# Side-chain replacements in a nanobody against a bacterial carrier domain

The target was a carrier domain-containing protein from bacteria.

Target sequence: MTSRSPMKSELVSLIVKAVREVGELGSAPLPATMDGETPLFGREGFLDSLGLVTLMVAVEQAIEDELGVSVSLADERALSQRTSPYRTVGTLADYADSLIQAAV

Starting nanobody, numbered sequentially along the chain: QVQLQESGGGLVQAGGSLRLSCAASGYTSGIYAMAWYRQAPGKEREFVAAIIVFGITEYADSVKGRFTISRDNAKNTVYLQMNSLKPEDTAVYYCAALQVRRHTIYDYWGQGTQVTVSS

Backbone model:
Amino acid sequence: MTSRSPMKSELVSLIVKAVREVGELGSAPLPATMDGETPLFGREGFLDSLGLVTLMVAVEQAIEDELGVSVSLADERALSQRTSPYRTVGTLADYADSLIQAAV
Amino acid sequence: QVQLQESGGGLVQAGGSLRLSCAASGYTSGIYAMAWYRQAPGKEREFVAAIIVFGITEYADSVKGRFTISRDNAKNTVYLQMNSLKPEDTAVYYCAALQVRRHTIYDYWGQGTQVTVSS
């Protein structure tokens, strides 16, 4: 029935919407189109540290509003992670999905 | 609810080094970032360095290559290693933290520690 692909694409869309809301309050130009490979933070990313924190908050709120699940993107004990989950829209979506699955 | 305590400041000769520490205590869940700012007399507070969850770092251009921010394995303690210090680095250095609770961002500030670099 429902596949993992529709859930990830829903999270990608949610994150893109949050990025546009954060960008309209911020100062950095946004990419014209965004998808799972769009860089967010770090090399080629358009967010600074405050922008990243603001986005994380917006995404947490959108997940709660649209999916009814309360997660914290900073609660993950991921110090052993090799790769930042905030590098791209897609890596953030994967990270958010893992937190949502753990909360249900 | 978060208390931040800086330490490690002092007087040092130009070209020298200092290591600042900032320990966070209290209800420290949800701290997304910790950072150092500095303020020289008569000037506005300026960003120095930040460390975000998972060890992502950001530096002001004026300190790149000389300062290093790092996080203790015990968590919620960050350090600023300051090398090749210049008189222009003289300032009160403040630790700051951004905490997120129920989708609200809270910022906390320490009382500051004085760094004085003599020529």

All structures and binding outcomes here were predicted by computer, and none was measured.

## Trial 1: I31→Y

We began with the starting nanobody as the template, meaning the best design so far, and with I31→Y in its CDR1 loop. The template had no reliable position on the target, so the partners of I31 were unknown. The replacement was predicted to be deleterious. The variant could not be placed reliably either, which left us without a structural explanation.

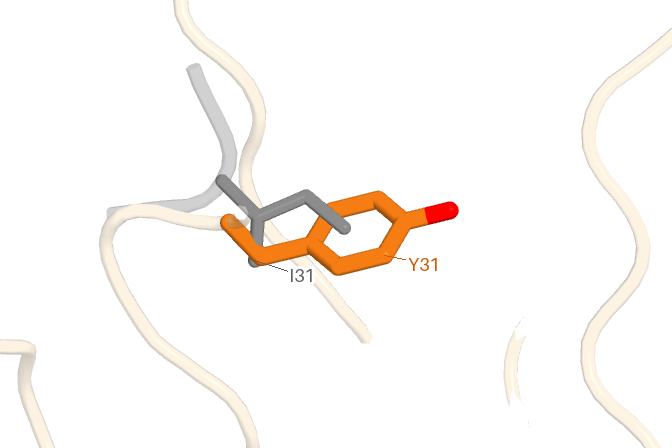
Close-up of I31→Y, with the old side chain gray and the new one orange; target residues, blue in close-ups, are too distant to appear here. In every panel, a dashed line is a polar contact in that particular model; the text counts only contacts that most of the models share.

## Trial 2: H103→G

In CDR3, H103→G removed a histidine side chain whose contacts were likewise unknown. Predicted binding was reduced. No dependable complex emerged, although glycine may have made the loop more flexible and costlier to order.

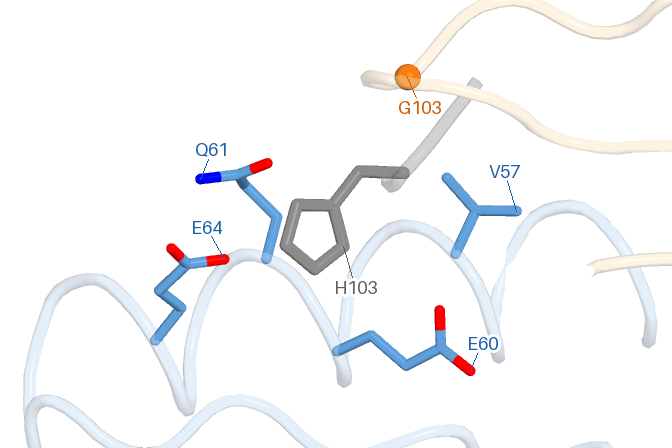
H103→G, with target residues V57, E60, Q61 and E64.

## Trial 3: E58→N and V100→W

Next came E58→N in CDR2 together with V100→W in CDR3, neither old residue having an established partner. The modelled interaction got weaker. With the docking still uncertain, we could not separate the loss of a charge from the addition of a bulky ring.

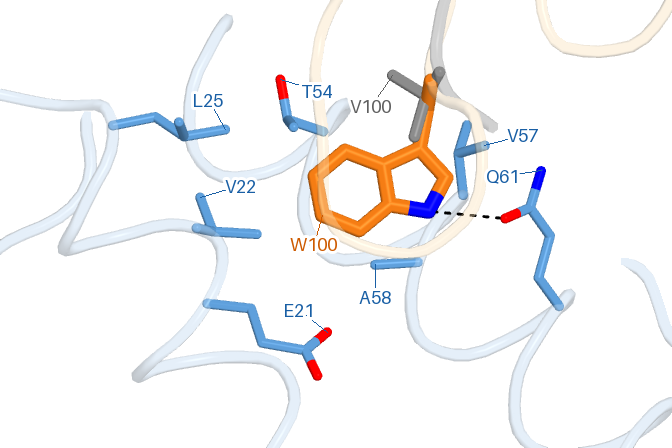
V100→W, with target residues including E21, V22, L25, T54 and V57.

## Trial 4: H103→Y

H103→Y exchanged the same unplaced CDR3 histidine for a larger aromatic residue. Predicted binding was essentially unchanged, and the template stayed. This variant did take up a defined position, with Y103 hydrogen-bonding to target E21 and resting against target E21, V22, L25, T54 and A58. Plausible contacts, then, did not guarantee a better prediction.

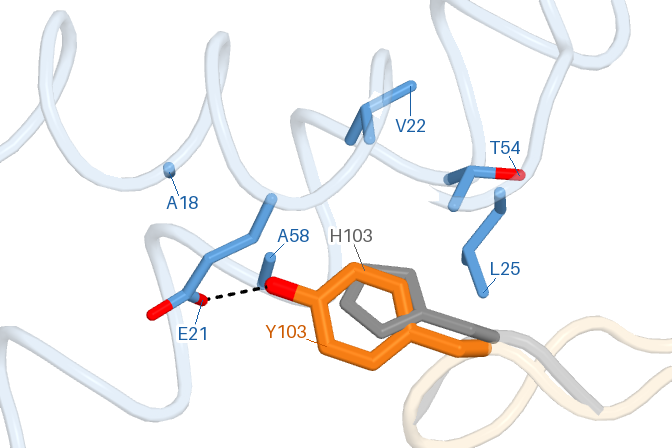
H103→Y, with target residues A18, E21, V22, L25, T54 and A58.

## Trial 5: Y32→M

Back in CDR1, Y32→M replaced a tyrosine to which we could assign no contacts. The prediction was for weaker binding. The methionine had no trustworthy placement, so a need for the ring or its hydroxyl was only a guess.

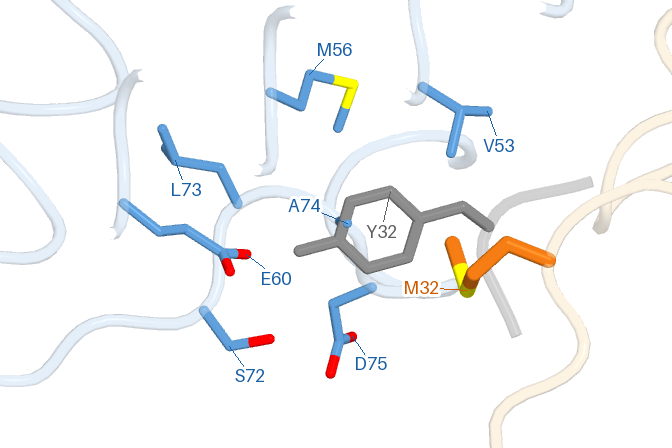
Y32→M, with target residues including V53, M56, E60, S72 and A74.

## Trial 6: A50→S and V53→D

A50→S and V53→D made two CDR2 residues more polar, both without known partners in the template. The pair was predicted to be deleterious. The binding geometry remained unresolved, and neither the new hydroxyl nor the new charge could be singled out.

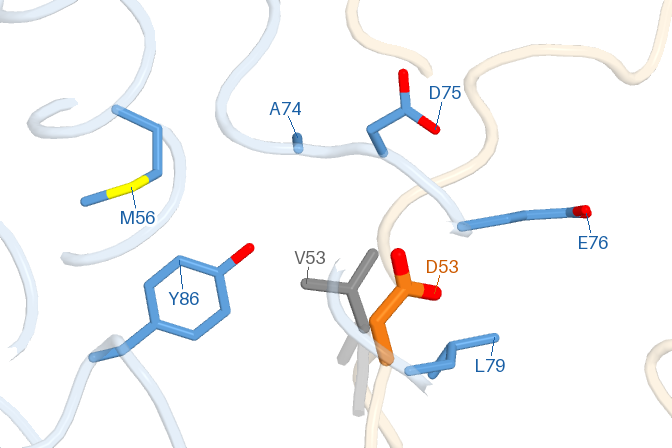
Binder V53→D, with target residues including M56, A74, D75 and E76.

## Trial 7: I52→Q

Also in CDR2, I52→Q put an amide in place of a branched hydrocarbon whose contacts were undetermined. This was predicted to be neutral and was not kept. Since neither design docked convincingly, the result said little about what the position preferred.

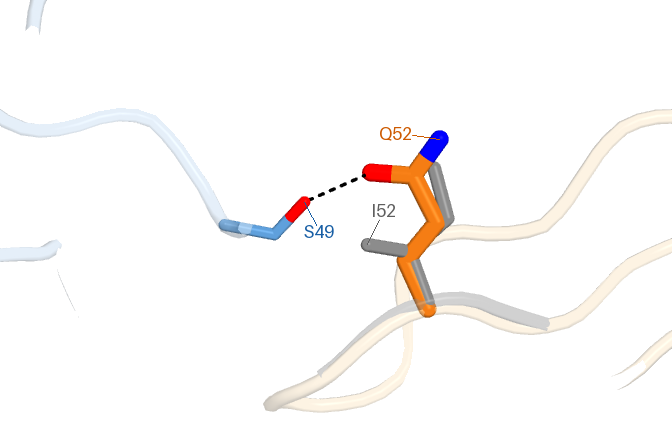
I52→Q, with target residue S49.

## Trial 8: G30→T

G30→T added a branched side chain in CDR1, where the glycine had no identifiable partner. Predicted binding fell, leaving the starting sequence as the template. Threonine might have restricted a backbone shape open to glycine, but there was no reliable complex in which to check.

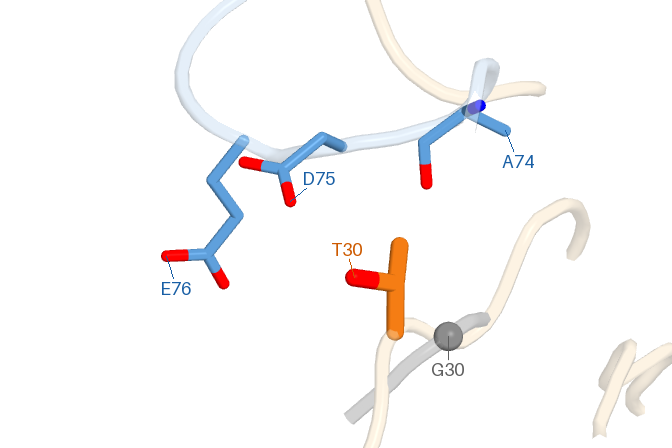
G30→T, with target residues A74, D75 and E76.

## Trial 9: A33→M

A33→M lengthened a small CDR1 side chain, again one with unknown contacts. The modelled interaction got much stronger, and this variant became the template.

The nanobody now sat in a well-defined position, with M33 lying against S49 and V53 on a target helix. Methionine is long, flexible and largely nonpolar, so it probably reached a surface that alanine's methyl group could not, helping to seat the surrounding loops.

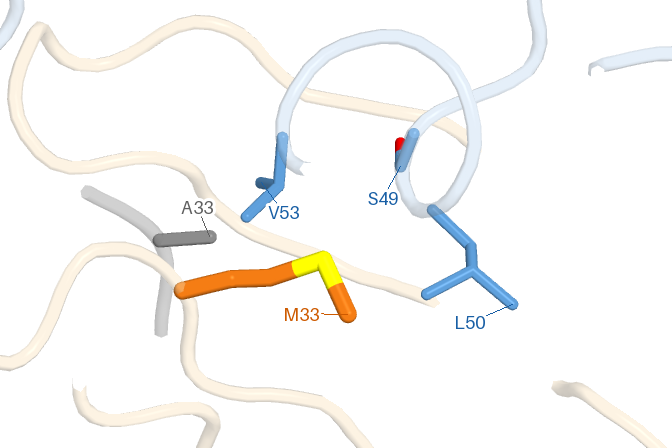
A33→M, with target residues S49, L50 and V53.

## Trial 10: E58→I

With M33 in place, we came to E58→I in CDR2. The glutamate had touched target D48 and S49, hydrogen-bonding to both the side chain and the backbone of that serine. Predicted binding was sharply reduced, and the replacement was dropped.

The variant no longer had a reliable position at all. An isoleucine side chain cannot form hydrogen bonds, which suggested that the polar link to target S49 had been an important anchor.

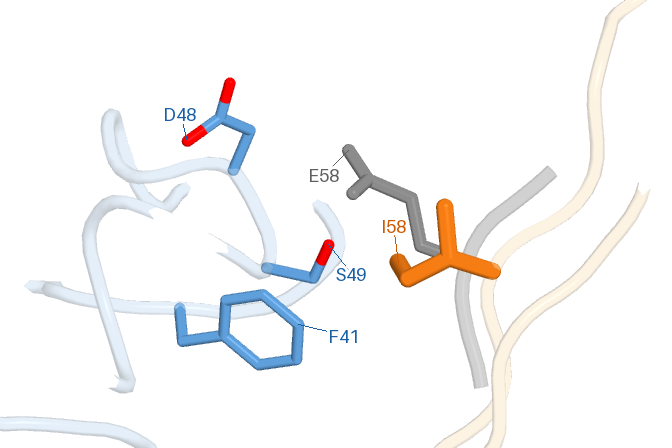
E58→I, with target residues F41, D48 and S49.

## Trial 11: Y32→E and I52→L

This trial combined Y32→E in CDR1 with I52→L in CDR2. The tyrosine had lain against target V53, M56, E60 and A74 and hydrogen-bonded to E60 and S72, while the isoleucine had touched target S49 and L52. Together the replacements were predicted to be deleterious, so the template stood.

E32 retained only the contact with target A74. Binder L52 met target L52 and V53, and binder I105 picked up target T54. Losing the ring and its hydrogen bonds, while bringing an acid near target E60, seemed a likely cost and agreed with the result for Y32→M. Still, the leucine's share was not isolated.

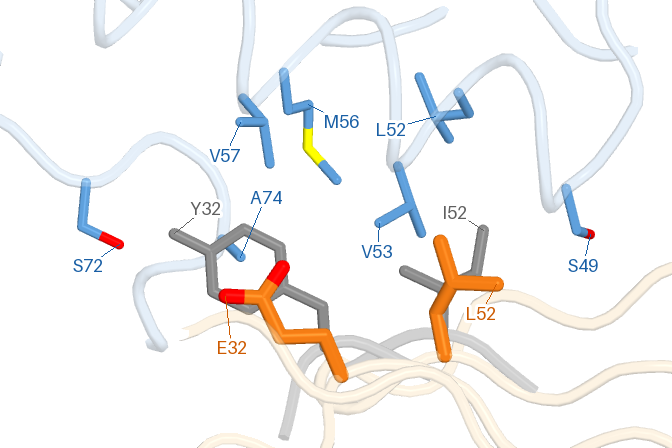
Binder Y32→E and I52→L, with target residues including S49, L52, V53, M56, S72 and A74.

## Trial 12: T57→W

T57→W introduced a large aromatic ring in CDR2, where threonine had only grazed target F41. Predicted binding stayed about the same, and T57 was retained. The tryptophan found no consistent partner on the target, so its extra surface apparently went unused.

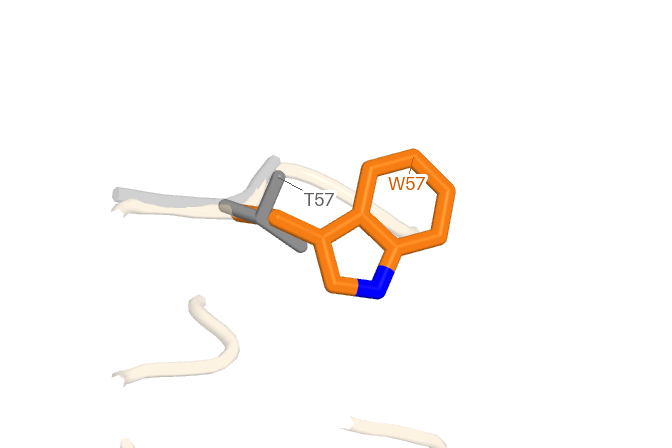
T57→W, with no target residue near enough to be drawn.

## Trial 13: E58→D and H103→Y

Here E58→D shortened the CDR2 acid that had touched target D48 and hydrogen-bonded to S49. Alongside it, H103→Y replaced the CDR3 histidine, which in this template leaned on target E60 and Q61 and hydrogen-bonded to E64. Predicted binding was improved, and both replacements entered the template.

D58 kept a hydrogen bond to target S49 and touched target F41. Y103 preserved the histidine's interactions and added packing against target V57 and E64, while binder I105 gained contact with target V53 and T54.

Aspartate plausibly maintained the polar anchor that isoleucine could not, while tyrosine covered more of the helix. Neither could take the credit alone: H103→Y by itself had been predicted to be neutral, but in a different template and against a different patch.

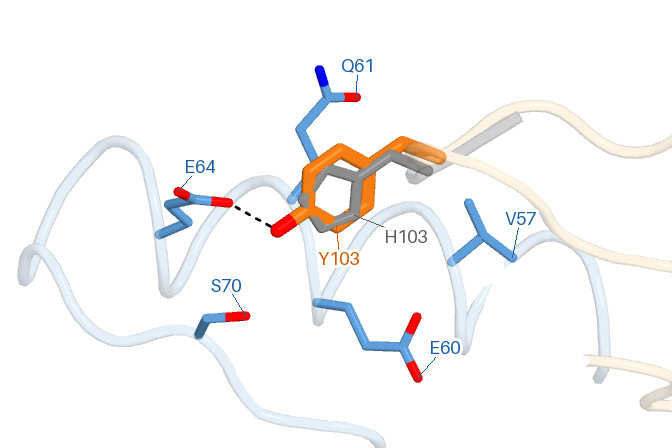
H103→Y, with target residues V57, E60, Q61, E64 and S70.

## Trial 14: V53→P

In the binder's CDR2, V53→P replaced a valine that had rested on target A74. The replacement was predicted to be beneficial and was carried forward.

P53 touched both A74 and E76 of the target, and its neighbours adjusted too. The backbone of binder F54 gained a hydrogen bond to target E76, binder I52 reached target Y86, and binder D58 moved its hydrogen bond from the side chain of target S49 to the backbone. Because proline restricts backbone rotation, it may have held CDR2 in a shape suited to these target loops.

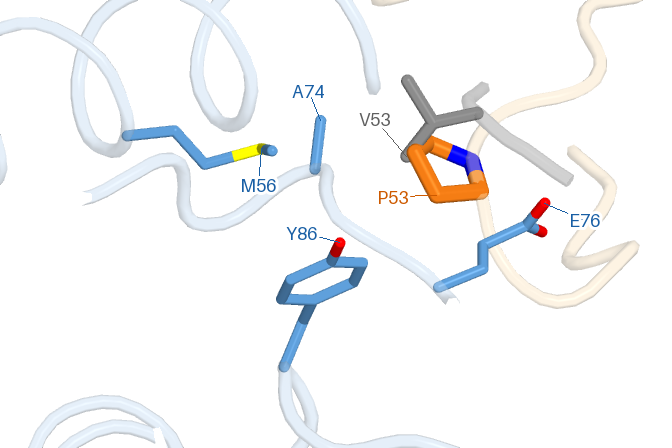
Binder V53→P, with target residues M56, A74, E76 and Y86.

## Trial 15: F54→L

One residue along, F54→L exchanged an aromatic side chain for a smaller aliphatic one. Besides its backbone hydrogen bond, the phenylalanine had nestled against target E76, P85, Y86 and Y95. The modelled interaction weakened, and the template kept F54.

Leucine preserved the backbone bond and the contacts with target E76 and P85, but reached neither tyrosine. The salt bridge from binder framework residue R71 to target E76 also disappeared, and a contact gained between binder Y103 and target V57 did not compensate. This patch seemed to need the reach and flat face of a ring, beyond simple hydrophobicity.

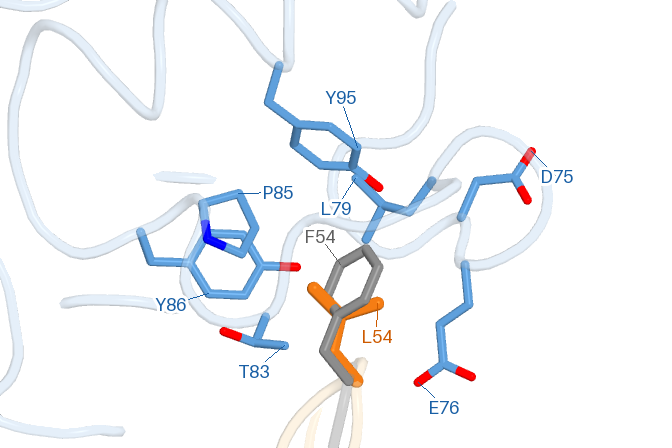
F54→L, with target residues including E76, P85, Y86 and Y95.

## Trial 16: I105→P

In CDR3, I105→P replaced an isoleucine that had lain across target V53, T54 and V57. Predicted binding was reduced, and the template was left as it was.

The proline made no lasting contact with the target, although binder M33 gained target L50 and binder D58 regained its hydrogen bond to the target S49 side chain. Proline probably lacked the reach to cover this largely nonpolar helix face, and it may also have bent the loop.

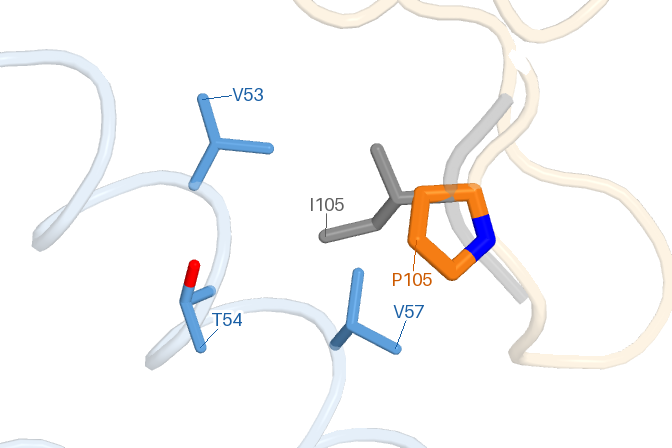
I105→P, with target residues V53, T54 and V57.

## What the predictions favored

The best design overall was the template from trial 14, carrying A33→M, V53→P, E58→D and H103→Y. Its predicted binding was far stronger than that of the start, and its interface was modelled with confidence.

Final sequence: QVQLQESGGGLVQAGGSLRLSCAASGYTSGIYMMAWYRQAPGKEREFVAAIIPFGITDYADSVKGRFTISRDNAKNTVYLQMNSLKPEDTAVYYCAALQVRRYTIYDYWGQGTQVTVSS

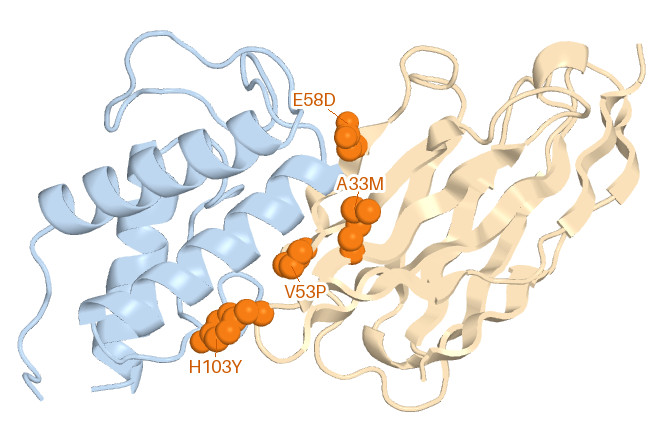
The whole final complex, with the target pale blue, the binder pale orange and the side chains that differ from the start as orange spheres.

Along the target helix running from S49 to E64, the predictions favored nonpolar side chains with enough reach. Binder M33, L98 and I105 gathered on target V53, while binder V100 and I105 covered target V57. Where that helix turned acidic, tyrosines supplied both packing and hydrogen bonds, with binder Y32 bonding to target E60 and the nearby loop residue S72, and binder Y103 to target E64.

Against the target's loops, the predictions favored a CDR2 with proline at 53 and an aromatic ring at 54, the latter meeting target P85, Y86 and Y95. Binder I52 and I56 covered target F41 and Y86. Polar links completed the modelled interface, with a hydrogen-bonding acid at binder position 58 facing target S49, and binder R71 paired with target E76.

The predictions argued against a hydrocarbon side chain at binder position 58, against giving up the rings at 32, 54 or 103, and against proline at 105. Added bulk at 57 earned nothing. They favored size where it met the target's surface, most clearly with methionine at 33.